Tuning an antibody against the staphylococcal protein SPIN

The starting design is an antibody Fv of 227 residues, and the modelling cannot say with confidence how it sits on its target. That target is SPIN, a myeloperoxidase inhibitor from Staphylococcus aureus. All structures and binding outcomes here are computed, not measured.

The target sequence: GSTGSKCYSQNGLVLHCDANFLEHELSYIDVLLDKNADQATKDNLRSYFADKGLHSIKDIINKAKQDGFDVSKYEHVK

The starting design: VH: EVQLVESGGGLVQPGGSLRLSCAASGFTIGEYGMHWVRQAPGKGLEWVASIYPPLSLIYYADSVKGRFTISADTSKNTAYLQMNSLRAEDTAVYYCARQGLYGFAYWGQGTLVTVSS VL: DIQMTQSPSSLSASVGDRVTITCRASQRLDDYRYVAWYQQKPGKAPKLLIYSDTSLQSGVPSRFSGSRSGTDFTLTISSLQPEDFATYYCQQGSHTSPSTFGQGTKVEIK

A model of the two together, with the target as the first chain:
Amino acid sequence: GSTGSKCYSQNGLVLHCDANFLEHELSYIDVLLDKNADQATKDNLRSYFADKGLHSIKDIINKAKQDGFDVSKYEHVK
Amino acid sequence: EVQLVESGGGLVQPGGSLRLSCAASGFTIGEYGMHWVRQAPGKGLEWVASIYPPLSLIYYADSVKGRFTISADTSKNTAYLQMNSLRAEDTAVYYCARQGLYGFAYWGQGTLVTVSS
Amino acid sequence: DIQMTQSPSSLSASVGDRVTITCRASQRLDDYRYVAWYQQKPGKAPKLLIYSDTSLQSGVPSRFSGSRSGTDFTLTISSLQPEDFATYYCQQGSHTSPSTFGQGTKVEIK
Repeated sequence: GSTGSKCYSQNGLVLHCDANFLEHELSYIDVLLDKNADQATKDNLRSYFADKGLHSIKDIINKAKQDGFDVSKYEHVK
Repeated sequence: EVQLVESGGGLVQPGGSLRLSCAASGFTIGEYGMHWVRQAPGKGLEWVASIYPPLSLIYYADSVKGRFTISADTSKNTAYLQMNSLRAEDTAVYYCARQGLYGFAYWGQGTLVTVSS
Repeated sequence: DIQMTQSPSSLSASVGDRVTITCRASQRLDDYRYVAWYQQKPGKAPKLLIYSDTSLQSGVPSRFSGSRSGTDFTLTISSLQPEDFATYYCQQGSHTSPSTFGQGTKVEIK
């Protein structure tokens, strides 16, 4: 997804970058990064963020940072 | 300001049914985990049920599985706990709570359910 | 299921005392799980004090602190105040799984 603009894509018409990152979504990053977390839950989380235009863990962390959340815990994530 | 207001408690006979409501304001209910926690008179807190609408996840305590159903109605910004086949041991104050960053940062005032003949 | 065993079940203390309450998890917690601490006074909803094991919730006095050692989680009140006489609960939870509360610790005036 693009940074800083509201965009939405359906059939290639308009990209929609969804609402601001929510505080509790930081914990979803923790789940995605935990090797022992349930795979089905991780897949649900990836789909959840993909629907918001965030297609990688890096995209998700960057969106949180952009929206003013402290992401220093994740500074070593590639 | 985040607020949660429970309603629907009351006196009901064993085997009966009751639906609790948790009306939310100050946030959109479908974006957050919502929880029901109960406390029997003179007893501790007992987690009952959780719904995580963004992830389509719902969980119940073993003591209520098959009898209670948690749901959320985003058009009314309200969460519900449908309680069926009620037993005396279900007598408690029922709180709804919203997930914060970690832990339950926002709680309602509670609504009393009494299951008695 | 993860059980949280809280001790002591009650204690008596005086204003100014250092109070320590311990909660033990029945197994090692995955990294995405947290332990939170709540204060509850009679007739009131619980109030979140400590989240994510050690982090102080906004508006909570600094005399409250949380710590972790392995499966043991501790709430400490460094200098007990009159308003701190209440029941305290620990909680294990996450954003993606069931939650579990400890049995509670009642802190009473001596």

Residues are numbered sequentially along each chain, not by an antibody scheme. Those marked heavy or light belong to the binder. Each candidate is made from the current lead, the best design so far, which at first is the starting design.

Heavy E31F lowers predicted affinity relative to the starting design and is dropped. It trades a negative charge in CDR-H1 for an aromatic ring. Neither version docks reliably, so contacts cannot explain the difference.

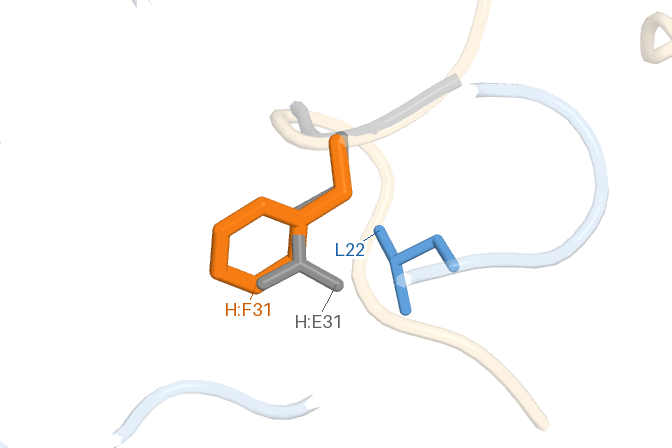
Heavy E31F near target Leu22, with the old side chain in gray, the new one in orange and target residues in blue. Only one of the repeated predictions is pictured each time, with dashes for its possible hydrogen bonds; the text goes by what most predictions agree on, which may be fewer bonds.

In terms of predicted binding, heavy L101S is on par with the current lead. The new serine in CDR-H3 rests against target Glu23 and hydrogen bonds to it. That contact brings no overall advantage, and the leucine stays.

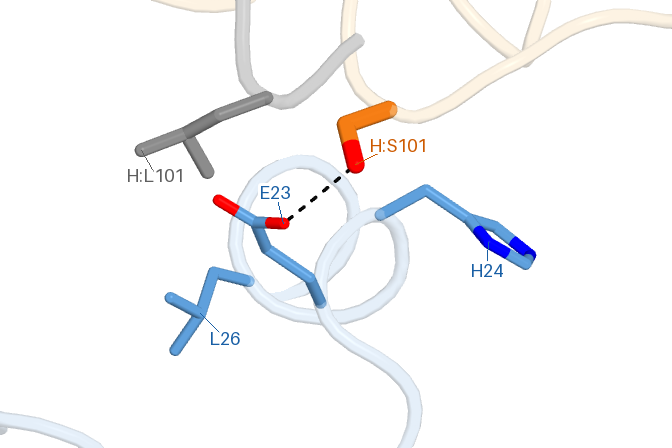
Heavy L101S with target Glu23, His24 and Leu26.

Heavy L101F, applied to the same design, yields a binder modelled as equivalent to the current lead. The larger ring leaves the placement uncertain and is not kept. At this stage the position seems indifferent to whether its side chain is small and polar or bulky and hydrophobic.

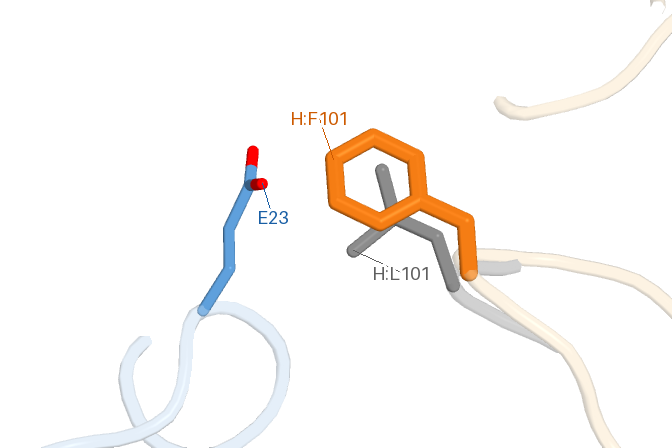
Heavy L101F beside target Glu23, with the old binder laid onto the new pose.

The next candidate is light Y32R, and it is predicted to bind far more tightly than the current lead. The complex now has a well-defined arrangement, with the CDR-L1 arginine lying against target Asp34 and forming a salt bridge. Tyrosine cannot supply that positive charge, so the pairing plausibly anchors the antibody in one orientation. This becomes the current lead.

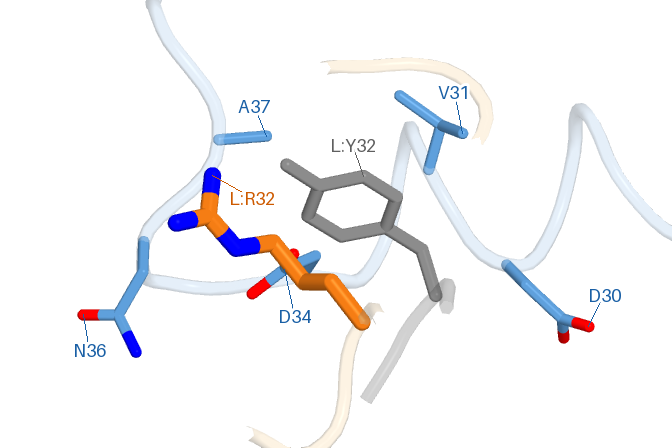
Light Y32R with target Asp30, Val31, Asp34, Asn36 and Ala37.

The calculations indicate that heavy L57F strongly disfavors complex formation, so it is set aside. Heavy Leu57, in CDR-H2, only grazes target Thr41, yet with phenylalanine the docking becomes uncertain. A rigid ring may not fit this edge of the interface.

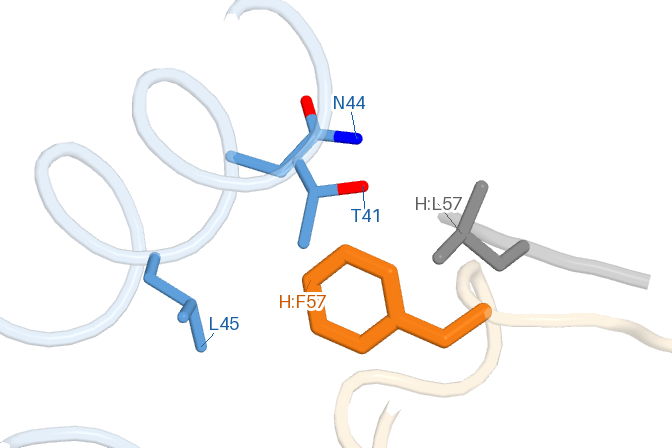
Heavy L57F with target Thr41, Asn44 and Leu45.

With heavy Y32F, predicted affinity falls far below that of the current lead. Heavy Tyr32, in CDR-H1, nestles against target Leu22 and His24. Phenylalanine keeps the ring, but no dependable pose remains. The hydroxyl appears to matter, although no hydrogen bond to the target explains why.

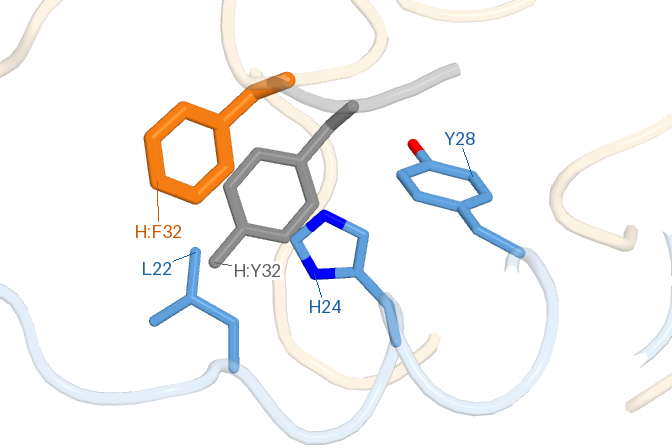
Heavy Y32F with target Leu22, His24 and Tyr28.

For binding the target, heavy Y102F is expected to be far inferior to the current lead. Heavy Tyr102, in CDR-H3, touches target Ser27 and hydrogen bonds to Asp30. Phenylalanine has no hydroxyl to offer a carboxylate, which may be why this candidate cannot be placed reliably.

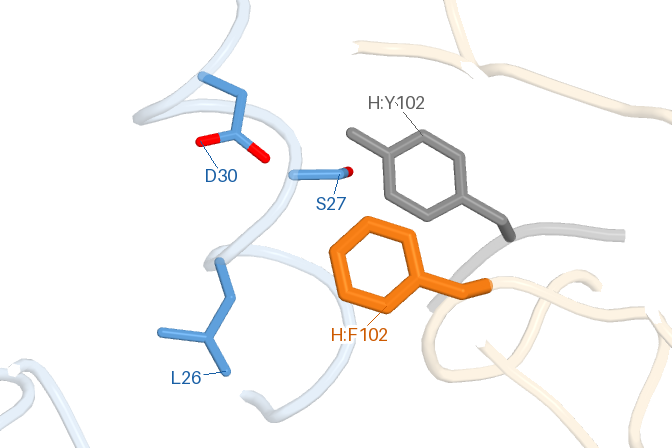
Heavy Y102F with target Leu26, Ser27 and Asp30.

Heavy Y32Q yields a much looser binder in the model. The tyrosine's packing against target Leu22 and His24 gives way to an unresolved interface. Since both a bare ring and a polar side chain fall short, the position probably needs tyrosine's combination of the two.

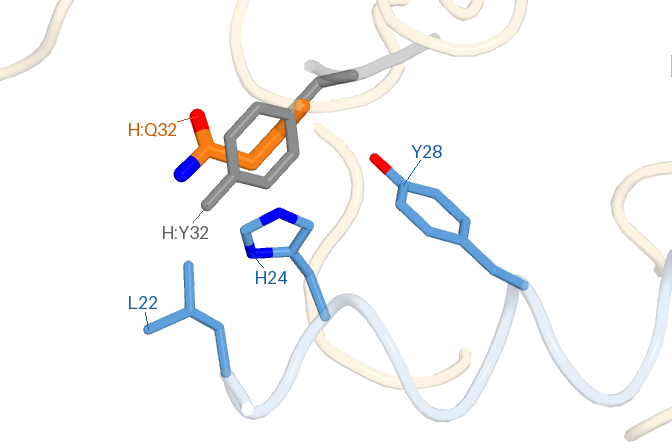
Heavy Y32Q with target Leu22, His24 and Tyr28.

Next comes heavy L55S, predicted to bind far more weakly than the current lead. Heavy Leu55, in CDR-H2, sits among target Tyr28, Thr41 and Leu45, while its backbone hydrogen bonds to Asn44. Serine is likely too small and polar to cover this largely hydrophobic patch, and the binder loses its clear placement.

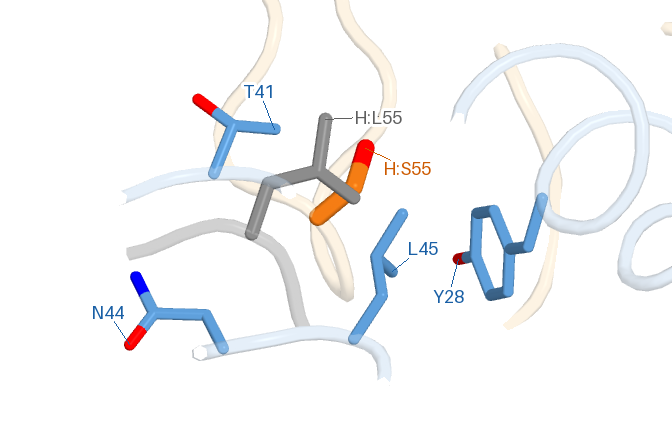
Heavy L55S with target Tyr28, Thr41, Asn44 and Leu45.

By calculation, heavy P54K weighs heavily against forming the complex. Heavy Pro54 presses against the rings of target Tyr28 and Tyr48, whereas the lysine version finds no settled position. A flexible, charged chain presumably suits that aromatic surface poorly, and losing proline may also loosen CDR-H2.

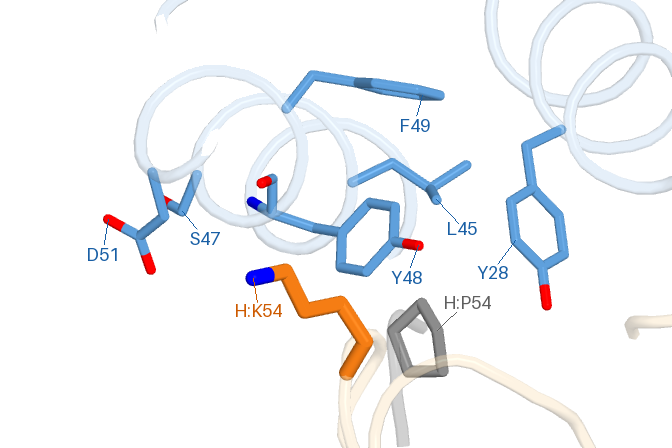
Heavy P54K laid onto the earlier design's pose, with target Tyr28, Leu45, Ser47, Tyr48, Phe49 and Asp51.

Modelled affinity drops sharply with heavy S56T. Heavy Ser56, also in CDR-H2, lies against target Asn44. Threonine adds only a methyl group, but the pose becomes doubtful, suggesting little room for a branch so close to the backbone.

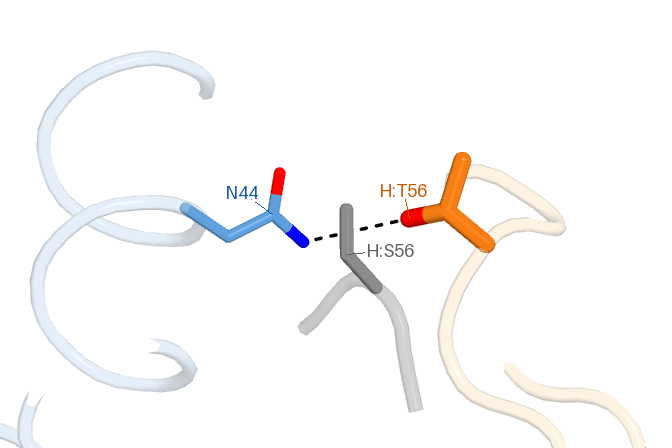
Heavy S56T beside target Asn44.

As a binder, heavy G100R is predicted to be far worse than the current lead. Heavy Gly100, in CDR-H3, just brushes target His24, and the arginine version has no reliable fit. A large side chain may crowd the interface, or the loop may need glycine's backbone freedom.

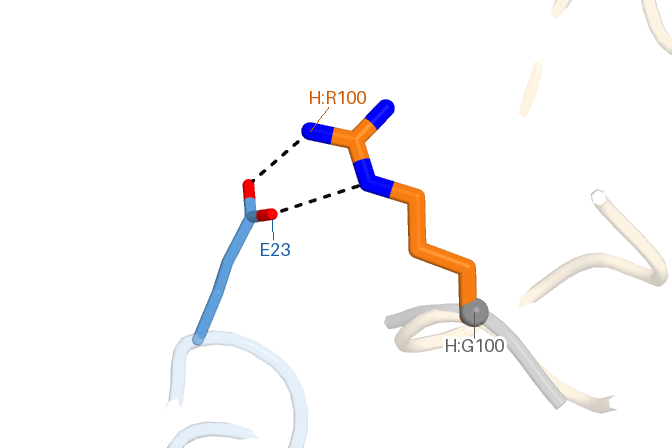
Heavy G100R near target Glu23.

Heavy L57M gives a much weaker computed binder. The leucine's faint contact with target Thr41 does little to explain why the docking again turns uncertain. With both phenylalanine and methionine disfavored, leucine's branched shape may be supporting the loop itself.

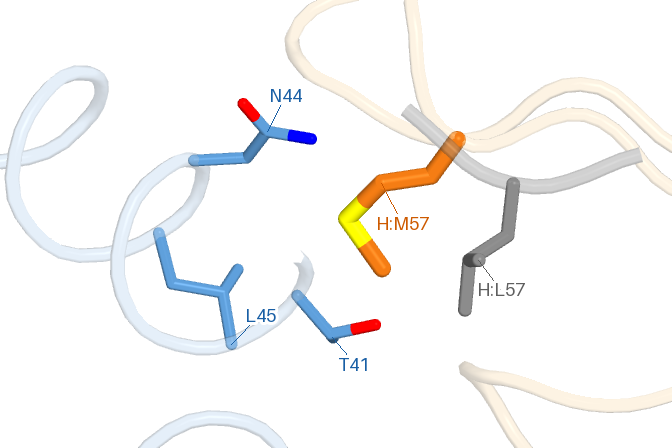
Heavy L57M with target Thr41, Asn44 and Leu45.

The candidate carrying heavy G33E is expected to bind far more loosely than the current lead. Heavy Gly33, in CDR-H1, is just within reach of target Tyr28. Glutamate adds bulk and charge where there may be room for neither, and no clear pose emerges. The current lead still carries only light Y32R.

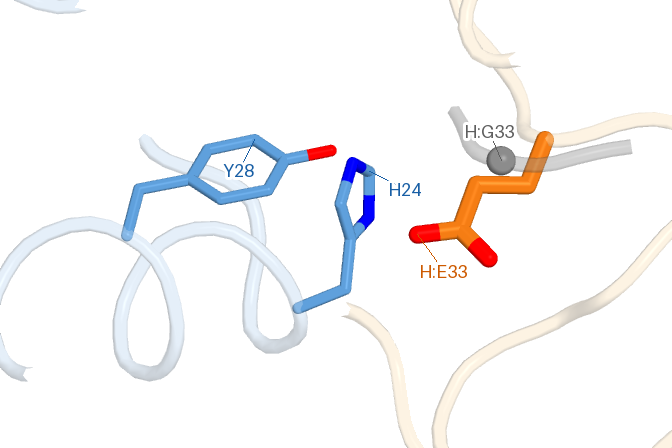
Heavy G33E with target His24 and Tyr28.

The calculations indicate that heavy Y52H favors complex formation. Neither tyrosine nor histidine at this CDR-H2 position holds a steady contact with the target, so the effect is probably indirect. Elsewhere, heavy Leu101 gains packing against target Glu23. The backbone of heavy Glu31 loses its hydrogen bond to target Tyr28, and heavy Gln99 loses both its own hydrogen bond to that tyrosine and its contact with target His24. The smaller ring may let the loops settle differently, though these exchanges do not obviously add up to a gain. The substitution joins light Y32R in the current lead.

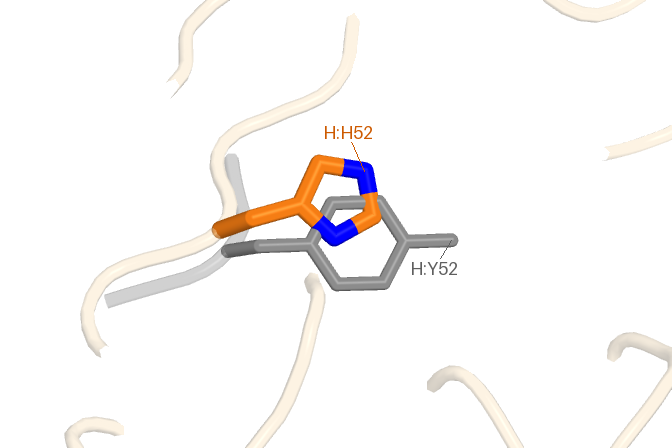
Heavy Y52H, with the old binder laid onto the new pose and no target residue close enough to draw.

Predicted affinity is greatly diminished by heavy L55Q, which is not kept. In the current lead, the leucine still meets target Tyr28, Thr41 and Leu45 and keeps its backbone bond to Asn44, while the glutamine version cannot be placed with confidence. Glutamine is much nearer to leucine in size than serine is, so hydrophobic character seems to matter beyond bulk.

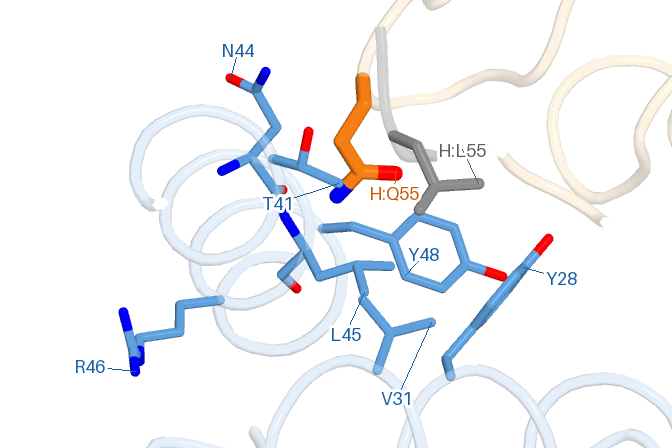
Heavy L55Q laid onto the earlier design's pose, with target residues including Tyr28, Thr41, Asn44 and Leu45.

In terms of modelled binding, heavy E31D is superior to the current lead. Heavy Glu31 touches target Leu22, Tyr48 and Lys52, forms a salt bridge with that lysine and hydrogen bonds through its backbone to His24, but it also sits close to the like charge of target Glu25. Aspartate, one carbon shorter, gives up the packing on Lys52 while keeping the salt bridge and the other favorable contacts. It also gains a hydrogen bond to target Tyr48 and is no longer close to Glu25. The new bond and reduced repulsion probably explain the gain, and the substitution is kept.

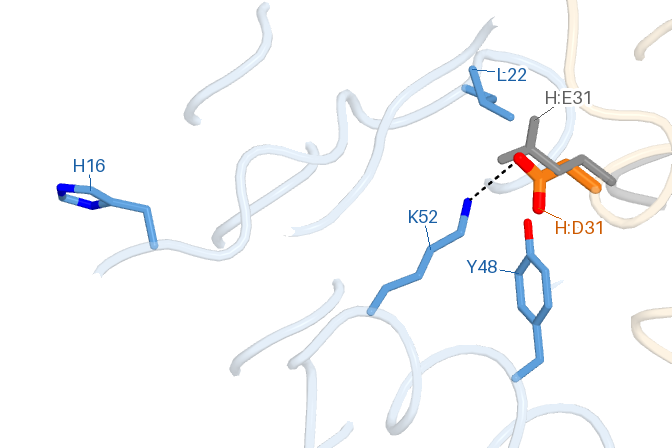
Heavy E31D with target His16, Leu22, Tyr48 and Lys52.

The best design overall combines light Y32R with heavy E31D/Y52H. It is predicted to bind far better than the starting design, and its interface is modelled with confidence.

Its sequence: VH: EVQLVESGGGLVQPGGSLRLSCAASGFTIGDYGMHWVRQAPGKGLEWVASIHPPLSLIYYADSVKGRFTISADTSKNTAYLQMNSLRAEDTAVYYCARQGLYGFAYWGQGTLVTVSS VL: DIQMTQSPSSLSASVGDRVTITCRASQRLDDRRYVAWYQQKPGKAPKLLIYSDTSLQSGVPSRFSGSRSGTDFTLTISSLQPEDFATYYCQQGSHTSPSTFGQGTKVEIK

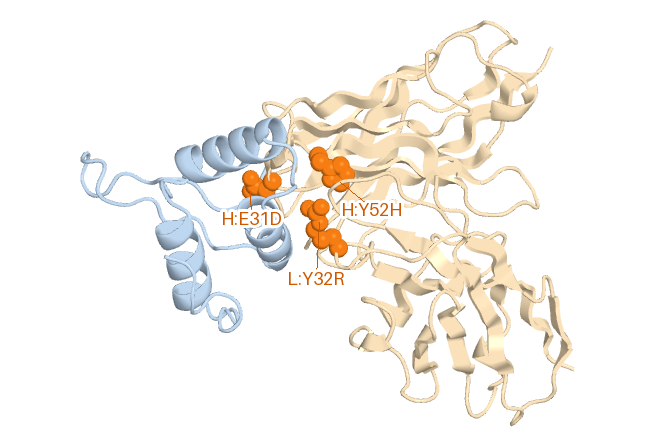
The whole final complex, with the target in pale blue, the binder in pale orange and the side chains of light Y32R and heavy E31D/Y52H as orange spheres.

Against SPIN, the predictions favor two charge pairs: arginine at light 32 for target Asp34, and a short acidic side chain at heavy 31 that reaches target Lys52 and Tyr48 while staying clear of Glu25. They also favor a snug CDR-H2, with rigid heavy Pro54 against target Tyr28 and Tyr48, hydrophobic heavy Leu55 against target Tyr28, Thr41 and Leu45, and small heavy Ser56 against target Asn44. Heavy Tyr32 covers target Leu22 and His24 and appears to need both ring and hydroxyl. Heavy Leu101 and light His95 add packing around target His24 and Ser27, though the former tolerates change in the starting design and the latter is untested.

Beyond the main contacts of the final complex, the predictions prefer histidine to tyrosine at heavy 52, and favor keeping heavy Leu57 and Tyr102. The changes to avoid are polar side chains at heavy 55, lysine at heavy 54, a branch at heavy 56, phenylalanine at heavy 31, 32 or 102, and large charged residues in place of heavy Gly33 or Gly100. Even a residue that scarcely meets the target can be costly to replace.